Scientist: The target is a co-chaperone DjlA N-terminal domain-containing protein from Methyloceanibacter.

Target sequence: MANRAHFRTIGRAETQEEEPAVSDEISKCDVILRAMVAMAGADGHLDSREVSLIQEIYEDCTGKALAADAVARAAQENTEAEFRDSLVAITPSLDHITKDEILCAAYRVLLADNRVAGEERKELHDMAKALKVSEIHLSALLEELAATLHQ

Starting minibinder: NEIEEAFRDFIEVVKELIRRQIRGLERLIEKFKKANPDIPLYENEDFKEALEGLIYRYIILFKIAYRRFLRRLRKILRRLKQ

A model of the two together, with the target as the first chain:
């Protein structure tokens, strides 16, 4: 049962004073966490490298520690398909910066996983499609991110 | 010392990000001028979209670099406390 969305009728000028944020109930860092666990695997097996990276990224975002069992619970509660559907729903409320952060976090987790490159790349592209991020933009973002991380 | 080293390394990462962004902007300008020579860049909607994307990519990359730098500082400070 999920009717807790706050409806707003858009009939006014484009000023910010008339639009309460739809994302008040969904924090950016929680969306980023869901993206990372969705990328890390639908098989429910997160290796220690993936867990550590997910903890690092989430803790950097929130400033608060994330327990390893919290990562595992998030992974069990959030399949890749369910996350993609929820992402389509919230994408209109996400700004460009947040979309890029989500994709960067997902890509960093993909790079930590050595198991299946082709299928996980498709998941990243599907995520970008749900976020309405073009393939050209995604490619440029990931190339620059890889260059920044190669240290 | 370790703190000075961490700052120096972070500054070098930021310098490189700026260099890459400038090169990216130059390539973008050249690409759109070549493709649409009759339209001023500030009137080209596709150019404006591409420029916005470039700017936001830099912001995200800086945030990642800054967060990695802060994590390194926290580790150094923890060791100094012990």
């Amino acid at each position: 049962m999920a009717n807790r969305a706050h409806f707003r009728t858009i009939g006014r000028a484009e000023t910010q004073e008339e639009e309460p944020a739809v994302s008040d109930e969904i924090s950016k860092c929680d969306v980023i966490l869901r993206a990372m666990v969705a990328m890390a695997g639908a098989d429910g097996h997160l290796d220690s490298r993936e867990v550590s990276l997910i903890q690092e990224i989430y803790e950097d975002c929130t400033g608060k520690a994330l327990a390893a069992d919290a990562v595992a619970r998030a992974a069990q509660e959030n399949t890749e398909a369910e996350f993609r559907d929820s992402l389509v729903a919230i994408t209109p409320s996400l700004d460009h910066i947040t979309k890029d952060e989500i994709l960067c976090a997902a890509y960093r987790v993909l790079l930590a996983d050595n198991r299946v490159a082709g299928e996980e790349r498709k998941e990243l592209h599907d995520m970008a499609k749900a976020l309405k991020v073009s393939e050209i933009h995604l490619s440029a973002l990931l190339e620059e991110l890889a260059a920044t991380l190669h240290q | 010392n370790e703190i000075e080293e961490a700052f120096r390394d972070f500054i070098e990462v930021v310098k490189e990000l700026i260099r890459r962004q400038i090169r990216g902007l130059e390539r973008l300008i050249e690409k759109f001028k070549k493709a649409n020579p009759d339209i001023p860049l500030y009137e080209n909607e596709d150019f404006k979209e591409a420029l916005e994307g470039l700017i936001y990519r830099y912001i995200i990359l800086f945030k990642i670099a800054y967060r990695r730098f802060l994590r390194r500082l926290r580790k150094i400070l923890r060791r100094l406390k012990q």

All structures and binding outcomes here come from prediction, not measurement.

The first step is R71->G, in the binder's second helix. What happens?

Colleague: It is predicted to be harmless, and the parent sequence stays. Glycine gives up salt bridges to target E59 and D60 and a hydrogen bond to the target's E56 backbone. Contacts also rearrange around target E144, which may compensate.

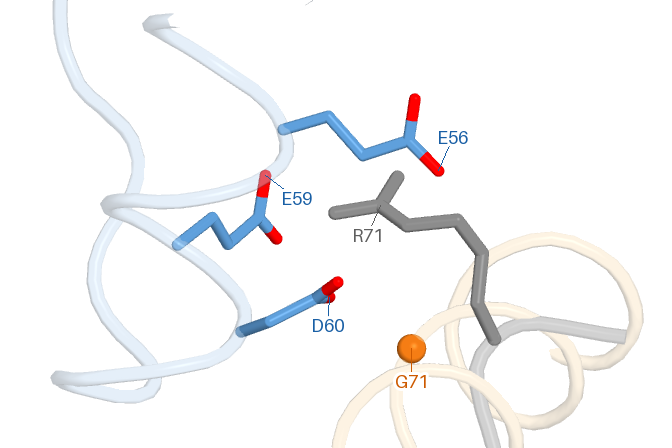
R71->G near target E56, E59 and D60, with the old side chain gray, the new residue orange and target residues blue. Only one of the repeated predictions is pictured each time, with dashes for its possible hydrogen bonds; the text counts only contacts that most of the models share.

Scientist: What about Y56->F, earlier in that helix?

Colleague: The variant is predicted to bind worse. Tyrosine rests against target I97, whereas phenylalanine leaves the binder without a reliable placement. Only a hydroxyl is lost, and the contacts don't explain why that matters.

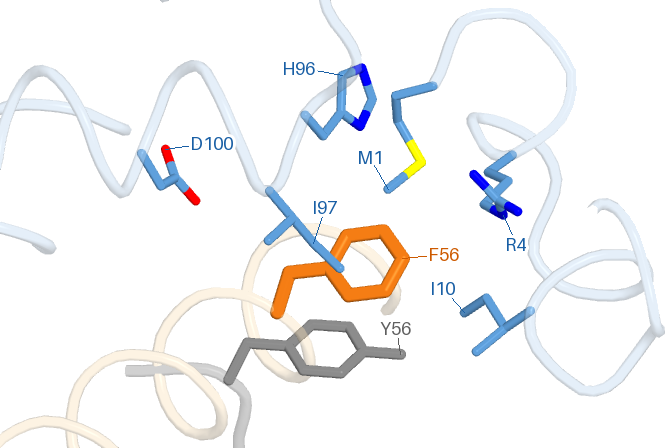
Y56->F near target H96, I97 and D100.

Scientist: And I64->L together with R71->G?

Colleague: The pair underperforms in silico. Binder I64 lies against target L145, but the variant has no convincing fit. Since R71->G alone is tolerated, leucine's different branching, or the combination, may be responsible.

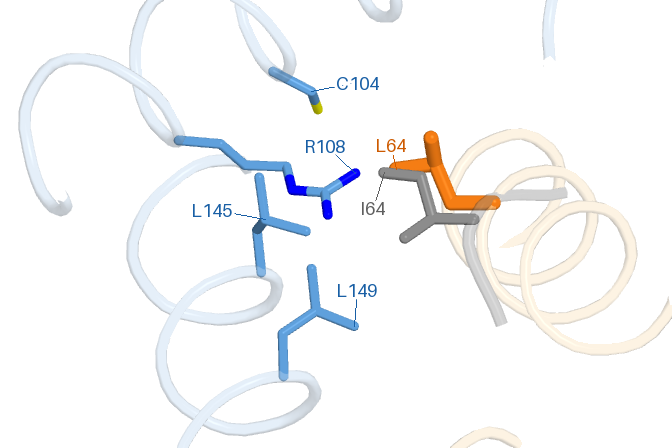
I64->L near target C104, R108, L145 and L149.

Scientist: How does K63->H fare?

Colleague: The predicted effect is negative. Lysine forms a salt bridge with target E101. Histidine is shorter and mostly uncharged, but the resulting complex is too uncertain to show what it does.

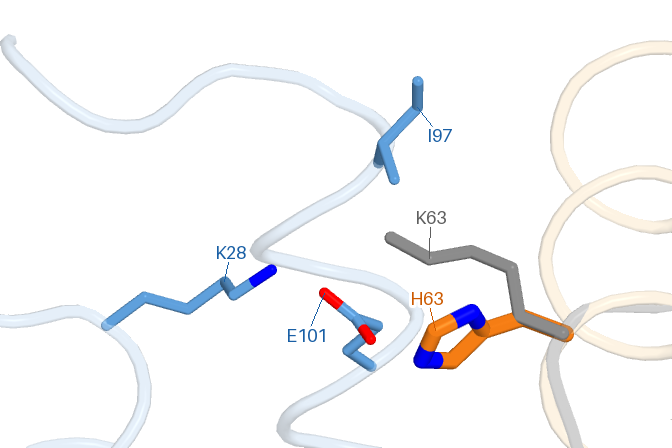
K63->H laid onto the parent's pose, near target K28, I97 and E101.

Scientist: Back at binder position 71, what does R71->N do?

Colleague: It is predicted to diminish binding, and no dependable arrangement emerges. Asparagine cannot form the salt bridges to target E59 and D60, but neither can glycine, so lost charge alone is no explanation.

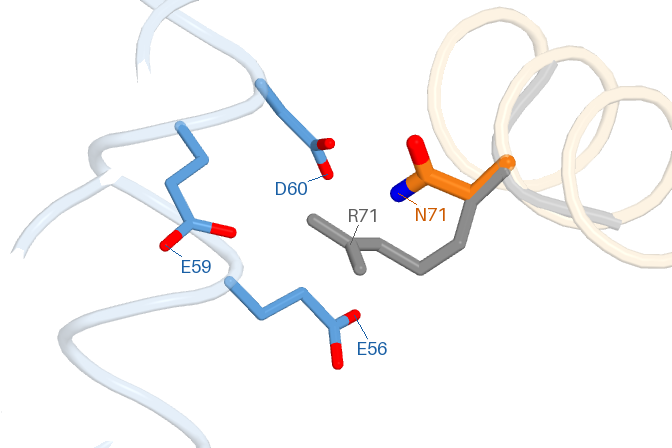
R71->N laid onto the parent's pose, near target E56, E59 and D60.

Scientist: And K63->T?

Colleague: Predicted binding is about the same, so the parent sequence stays. Threonine makes no lasting target contact, suggesting that the bridge to target E101 is dispensable and that histidine's problem lies elsewhere.

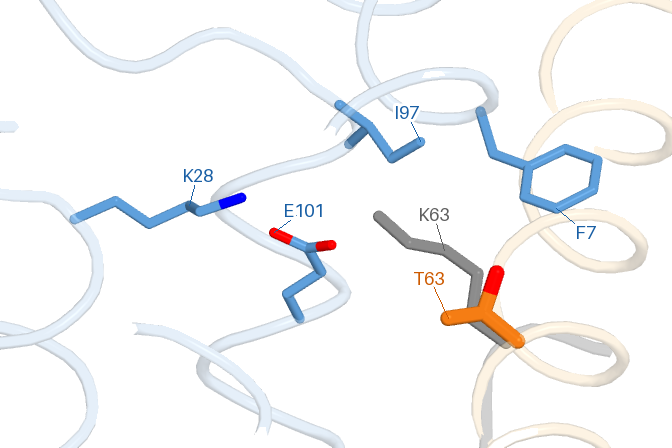
K63->T near target K28, I97 and E101.

Scientist: What about R68->Y with R74->V, toward the binder's C-terminus?

Colleague: Together they are predicted to be harmful. In the parent, R68 leans on target L149 and R74 has no regular partner on the target. The variant's placement is uncertain, and this step cannot separate the changes.

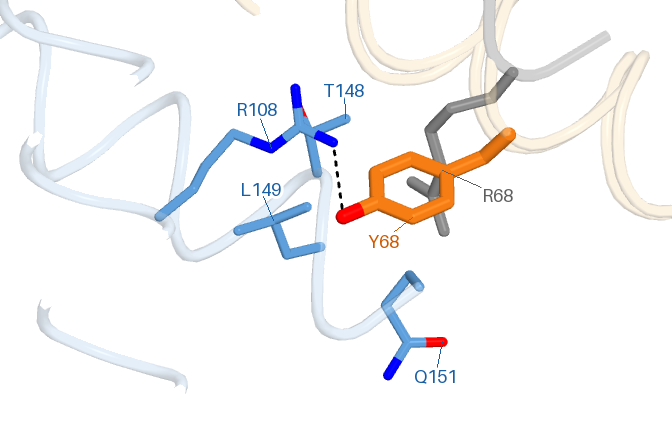
R68->Y near target R108, T148, L149 and Q151.

Scientist: What does R71->L do?

Colleague: This variant is predicted to bind worse, with no trustworthy position on the target. A hydrophobic side chain may be a poor neighbor for the acidic target residues E56, E59 and D60 that arginine engages. Glycine, having no side chain, perhaps avoids a mismatch that both leucine and asparagine introduce.

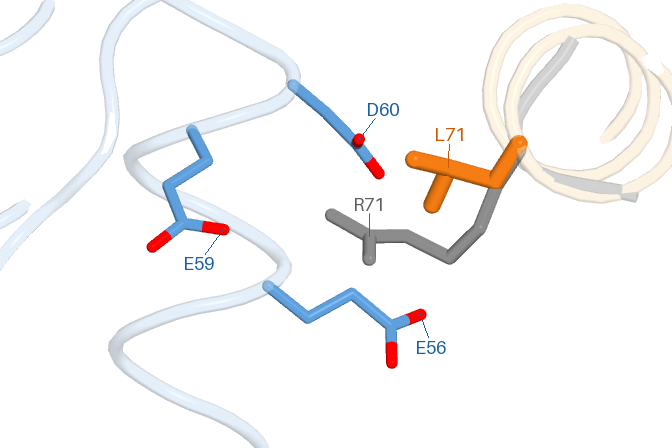
R71->L laid onto the parent's pose, near target E56, E59 and D60.

Scientist: How about V13->Q in the first helix with G53->Y in the second?

Colleague: Their combined predicted effect is negative. Binder V13 sits against target Q151 and binder G53 just grazes target H96, but after the changes the complex is poorly defined. Tyrosine might crowd a place where glycine leaves room, though neither change can be blamed individually.

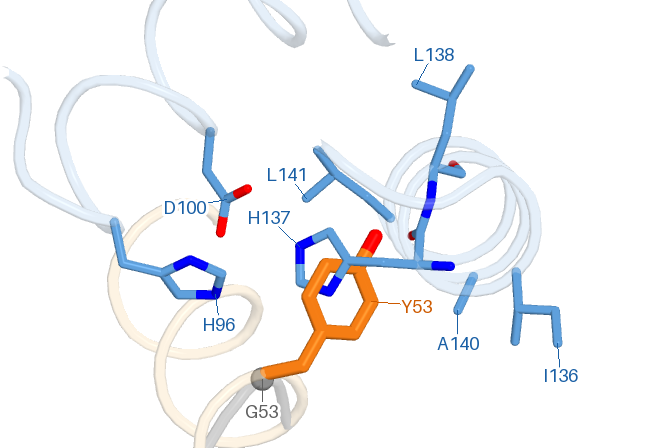
G53->Y laid onto the parent's pose, near target H96, D100, H137 and L141.

Scientist: And R68->Y alone?

Colleague: It underperforms in silico, again with no clear fit, so this change is enough to hurt without R74->V. Perhaps a rigid ring cannot settle beside target L149 as flexible arginine does.

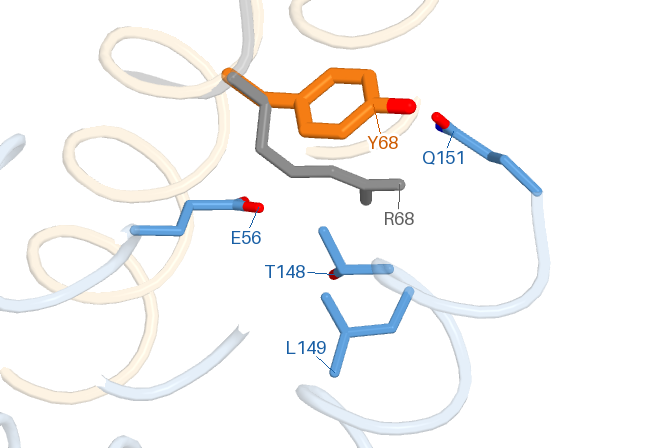
R68->Y laid onto the parent's pose, near target T148, L149 and Q151.

Scientist: What happens with R67->N, one position earlier?

Colleague: It is predicted to bind far better, and this variant becomes the parent sequence. Both arginine and asparagine lie against target D60, and the only added contact is between binder R20 and target A147. A shorter, neutral side chain might ease crowding among the helix's many positive charges, but the contacts don't account for so large a gain.

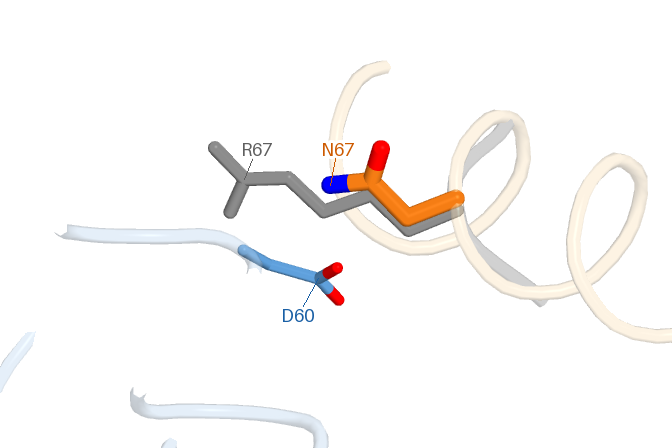
R67->N near target D60, with the old binder laid onto the new pose.

Scientist: With N67 in place, how does L73->G fare?

Colleague: The predicted effect is neutral, and the parent keeps its leucine. Neither residue has a persistent contact with the target, which may be why even glycine, usually unfavorable in a helix, is tolerated.

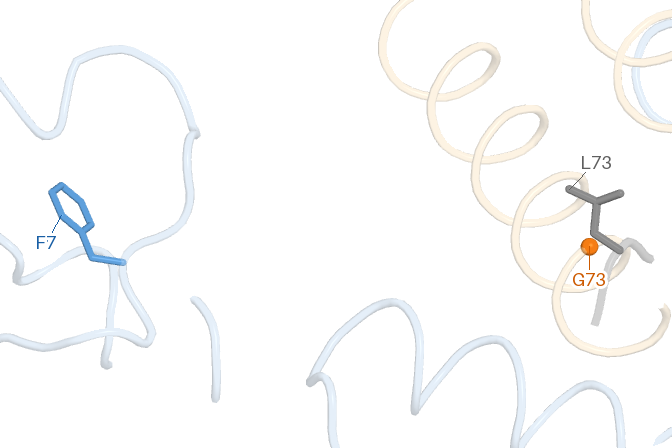
L73->G, shown with target F7.

Scientist: And Y56->L?

Colleague: It is predicted to be harmless, though it is not carried forward. In this parent, tyrosine touches target H96 and I97, while leucine keeps only the hydrophobic contact with I97. The ring and hydroxyl therefore seem unnecessary here. Phenylalanine's poor showing comes from the earlier parent, so the two are not directly comparable.

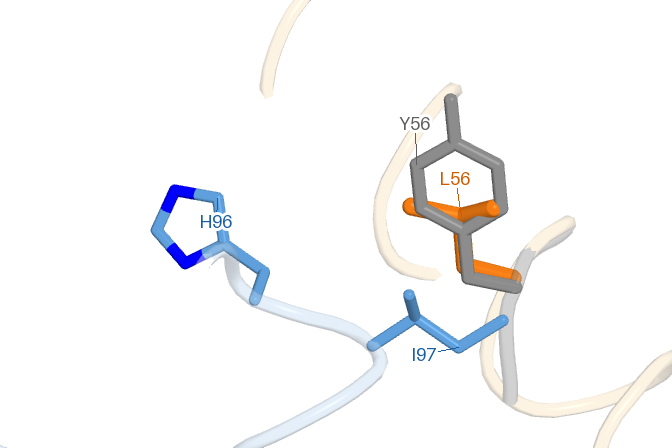
Y56->L near target H96 and I97.

Scientist: What about I60->Y, a turn further along the helix?

Colleague: That change is predicted to diminish binding. Isoleucine nestles against target I97, D100 and E101. With tyrosine the binder sits differently, and the new side chain only brushes target D60. The ring is probably too bulky for the space isoleucine fills.

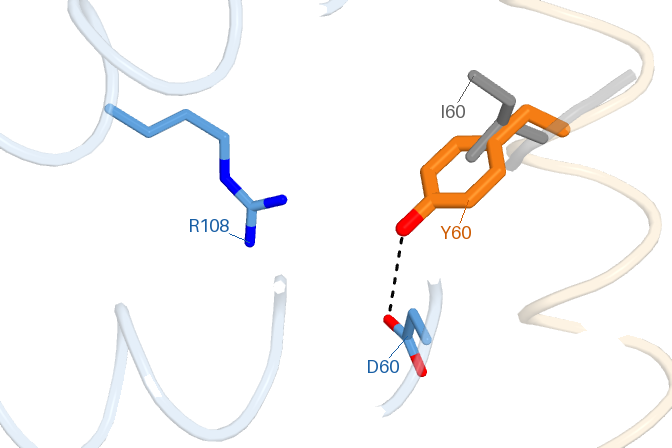
I60->Y near target D60 and R108, with the old binder laid onto the new pose.

Scientist: How do D46->E and Y56->R, both in the second helix, do together?

Colleague: The pair outperforms the parent in silico, and both changes are carried forward. Arginine keeps tyrosine's contacts with target H96 and I97 and adds a salt bridge to target D100. Binder position 46 has no lasting target contact with either acid. Elsewhere, binder E16 now meets target Q151, and binder I60 reaches target C104. The new charge pair is a plausible cause, but neither change appears alone, so the credit stays shared.

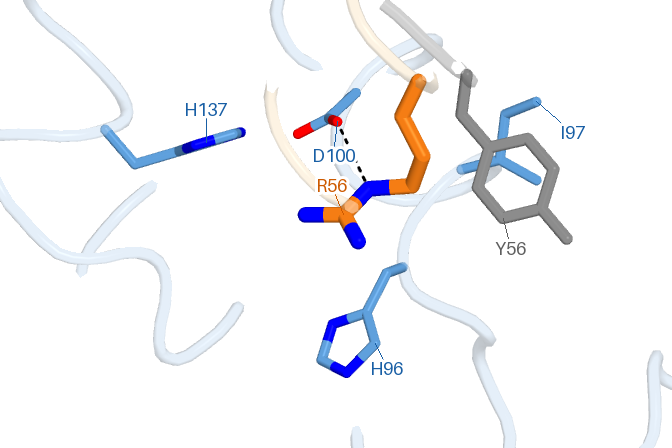
Y56->R near target H96, I97, D100 and H137.

Scientist: And R57->A, right beside it?

Colleague: It is predicted to boost binding and joins the parent sequence. Arginine lies across target H137, A140, L141 and E144, with a hydrogen bond to H137 and a salt bridge to E144. Alanine instead tucks against target L141, E144 and L145. Binder R27 now bridges to target E144, binder R20 hydrogen-bonds to the target's A147 backbone, and binder E46 touches target I136. Meanwhile binder R56 and I60 leave target I97, and binder E16 leaves target Q151. A small, helix-friendly side chain may let the binder settle against the two leucines while another arginine takes over the charge pairing.

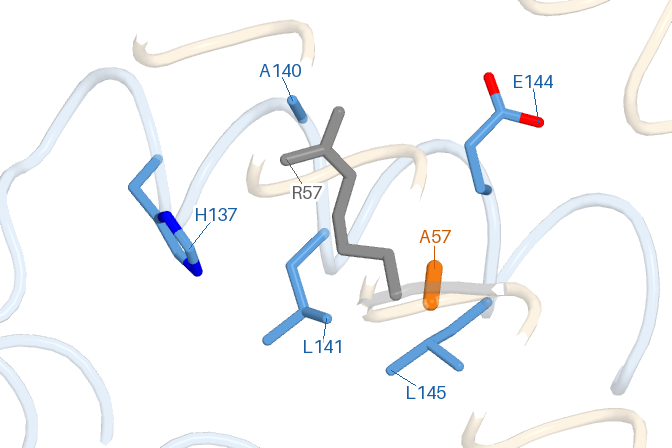
R57->A near target H137, A140, L141, E144 and L145.

Scientist: Which design ranks best overall?

Colleague: The one carrying D46->E, Y56->R, R57->A and R67->N. It is predicted to bind far better than the start, and its interface is modelled with confidence.

Final sequence: NEIEEAFRDFIEVVKELIRRQIRGLERLIEKFKKANPDIPLYENEEFKEALEGLIRAYIILFKIAYNRFLRRLRKILRRLKQ

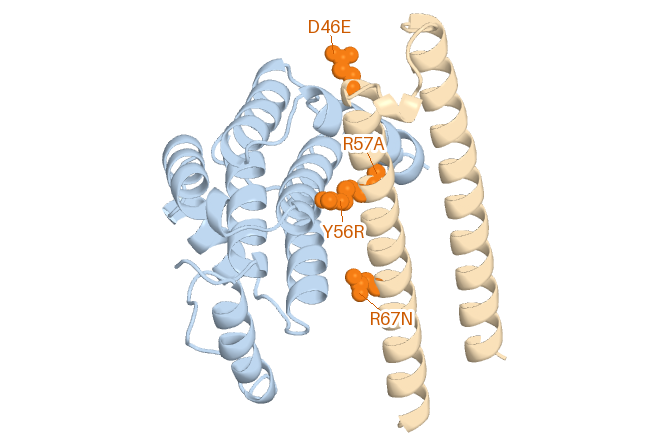
The whole final complex, with the target pale blue, the binder pale orange and the side chains that differ from the start as orange spheres.

Scientist: So what does this target want from a binder?

Colleague: The predictions favor a helix with compact hydrophobic side chains at the center of its binding face. Binder A57 meets target L141 and L145, binder I60 meets target D100, E101 and C104, binder L61 meets target L145, T148 and L149, and binder I64 lies against target R108.

Around that center, the favored design pairs positive side chains with the target's acids: binder R56 with D100, binder R27 with E144, binder K63 with E101, and binder R71 with E56 and D60. The last two pairings seem dispensable in the starting design, although the replacement matters. Arginine is not preferred beside every acid, since the predictions favor alanine at binder position 57 and, by a large margin, neutral asparagine at 67.

On the binder, they argue against tyrosine at 60 or 68, histidine at 63, asparagine or leucine at 71, and phenylalanine at 56, each judged in one parent only. Leucine at 64, glutamine at 13 and tyrosine at 53 are also suspect, though the evidence against them comes only from paired changes.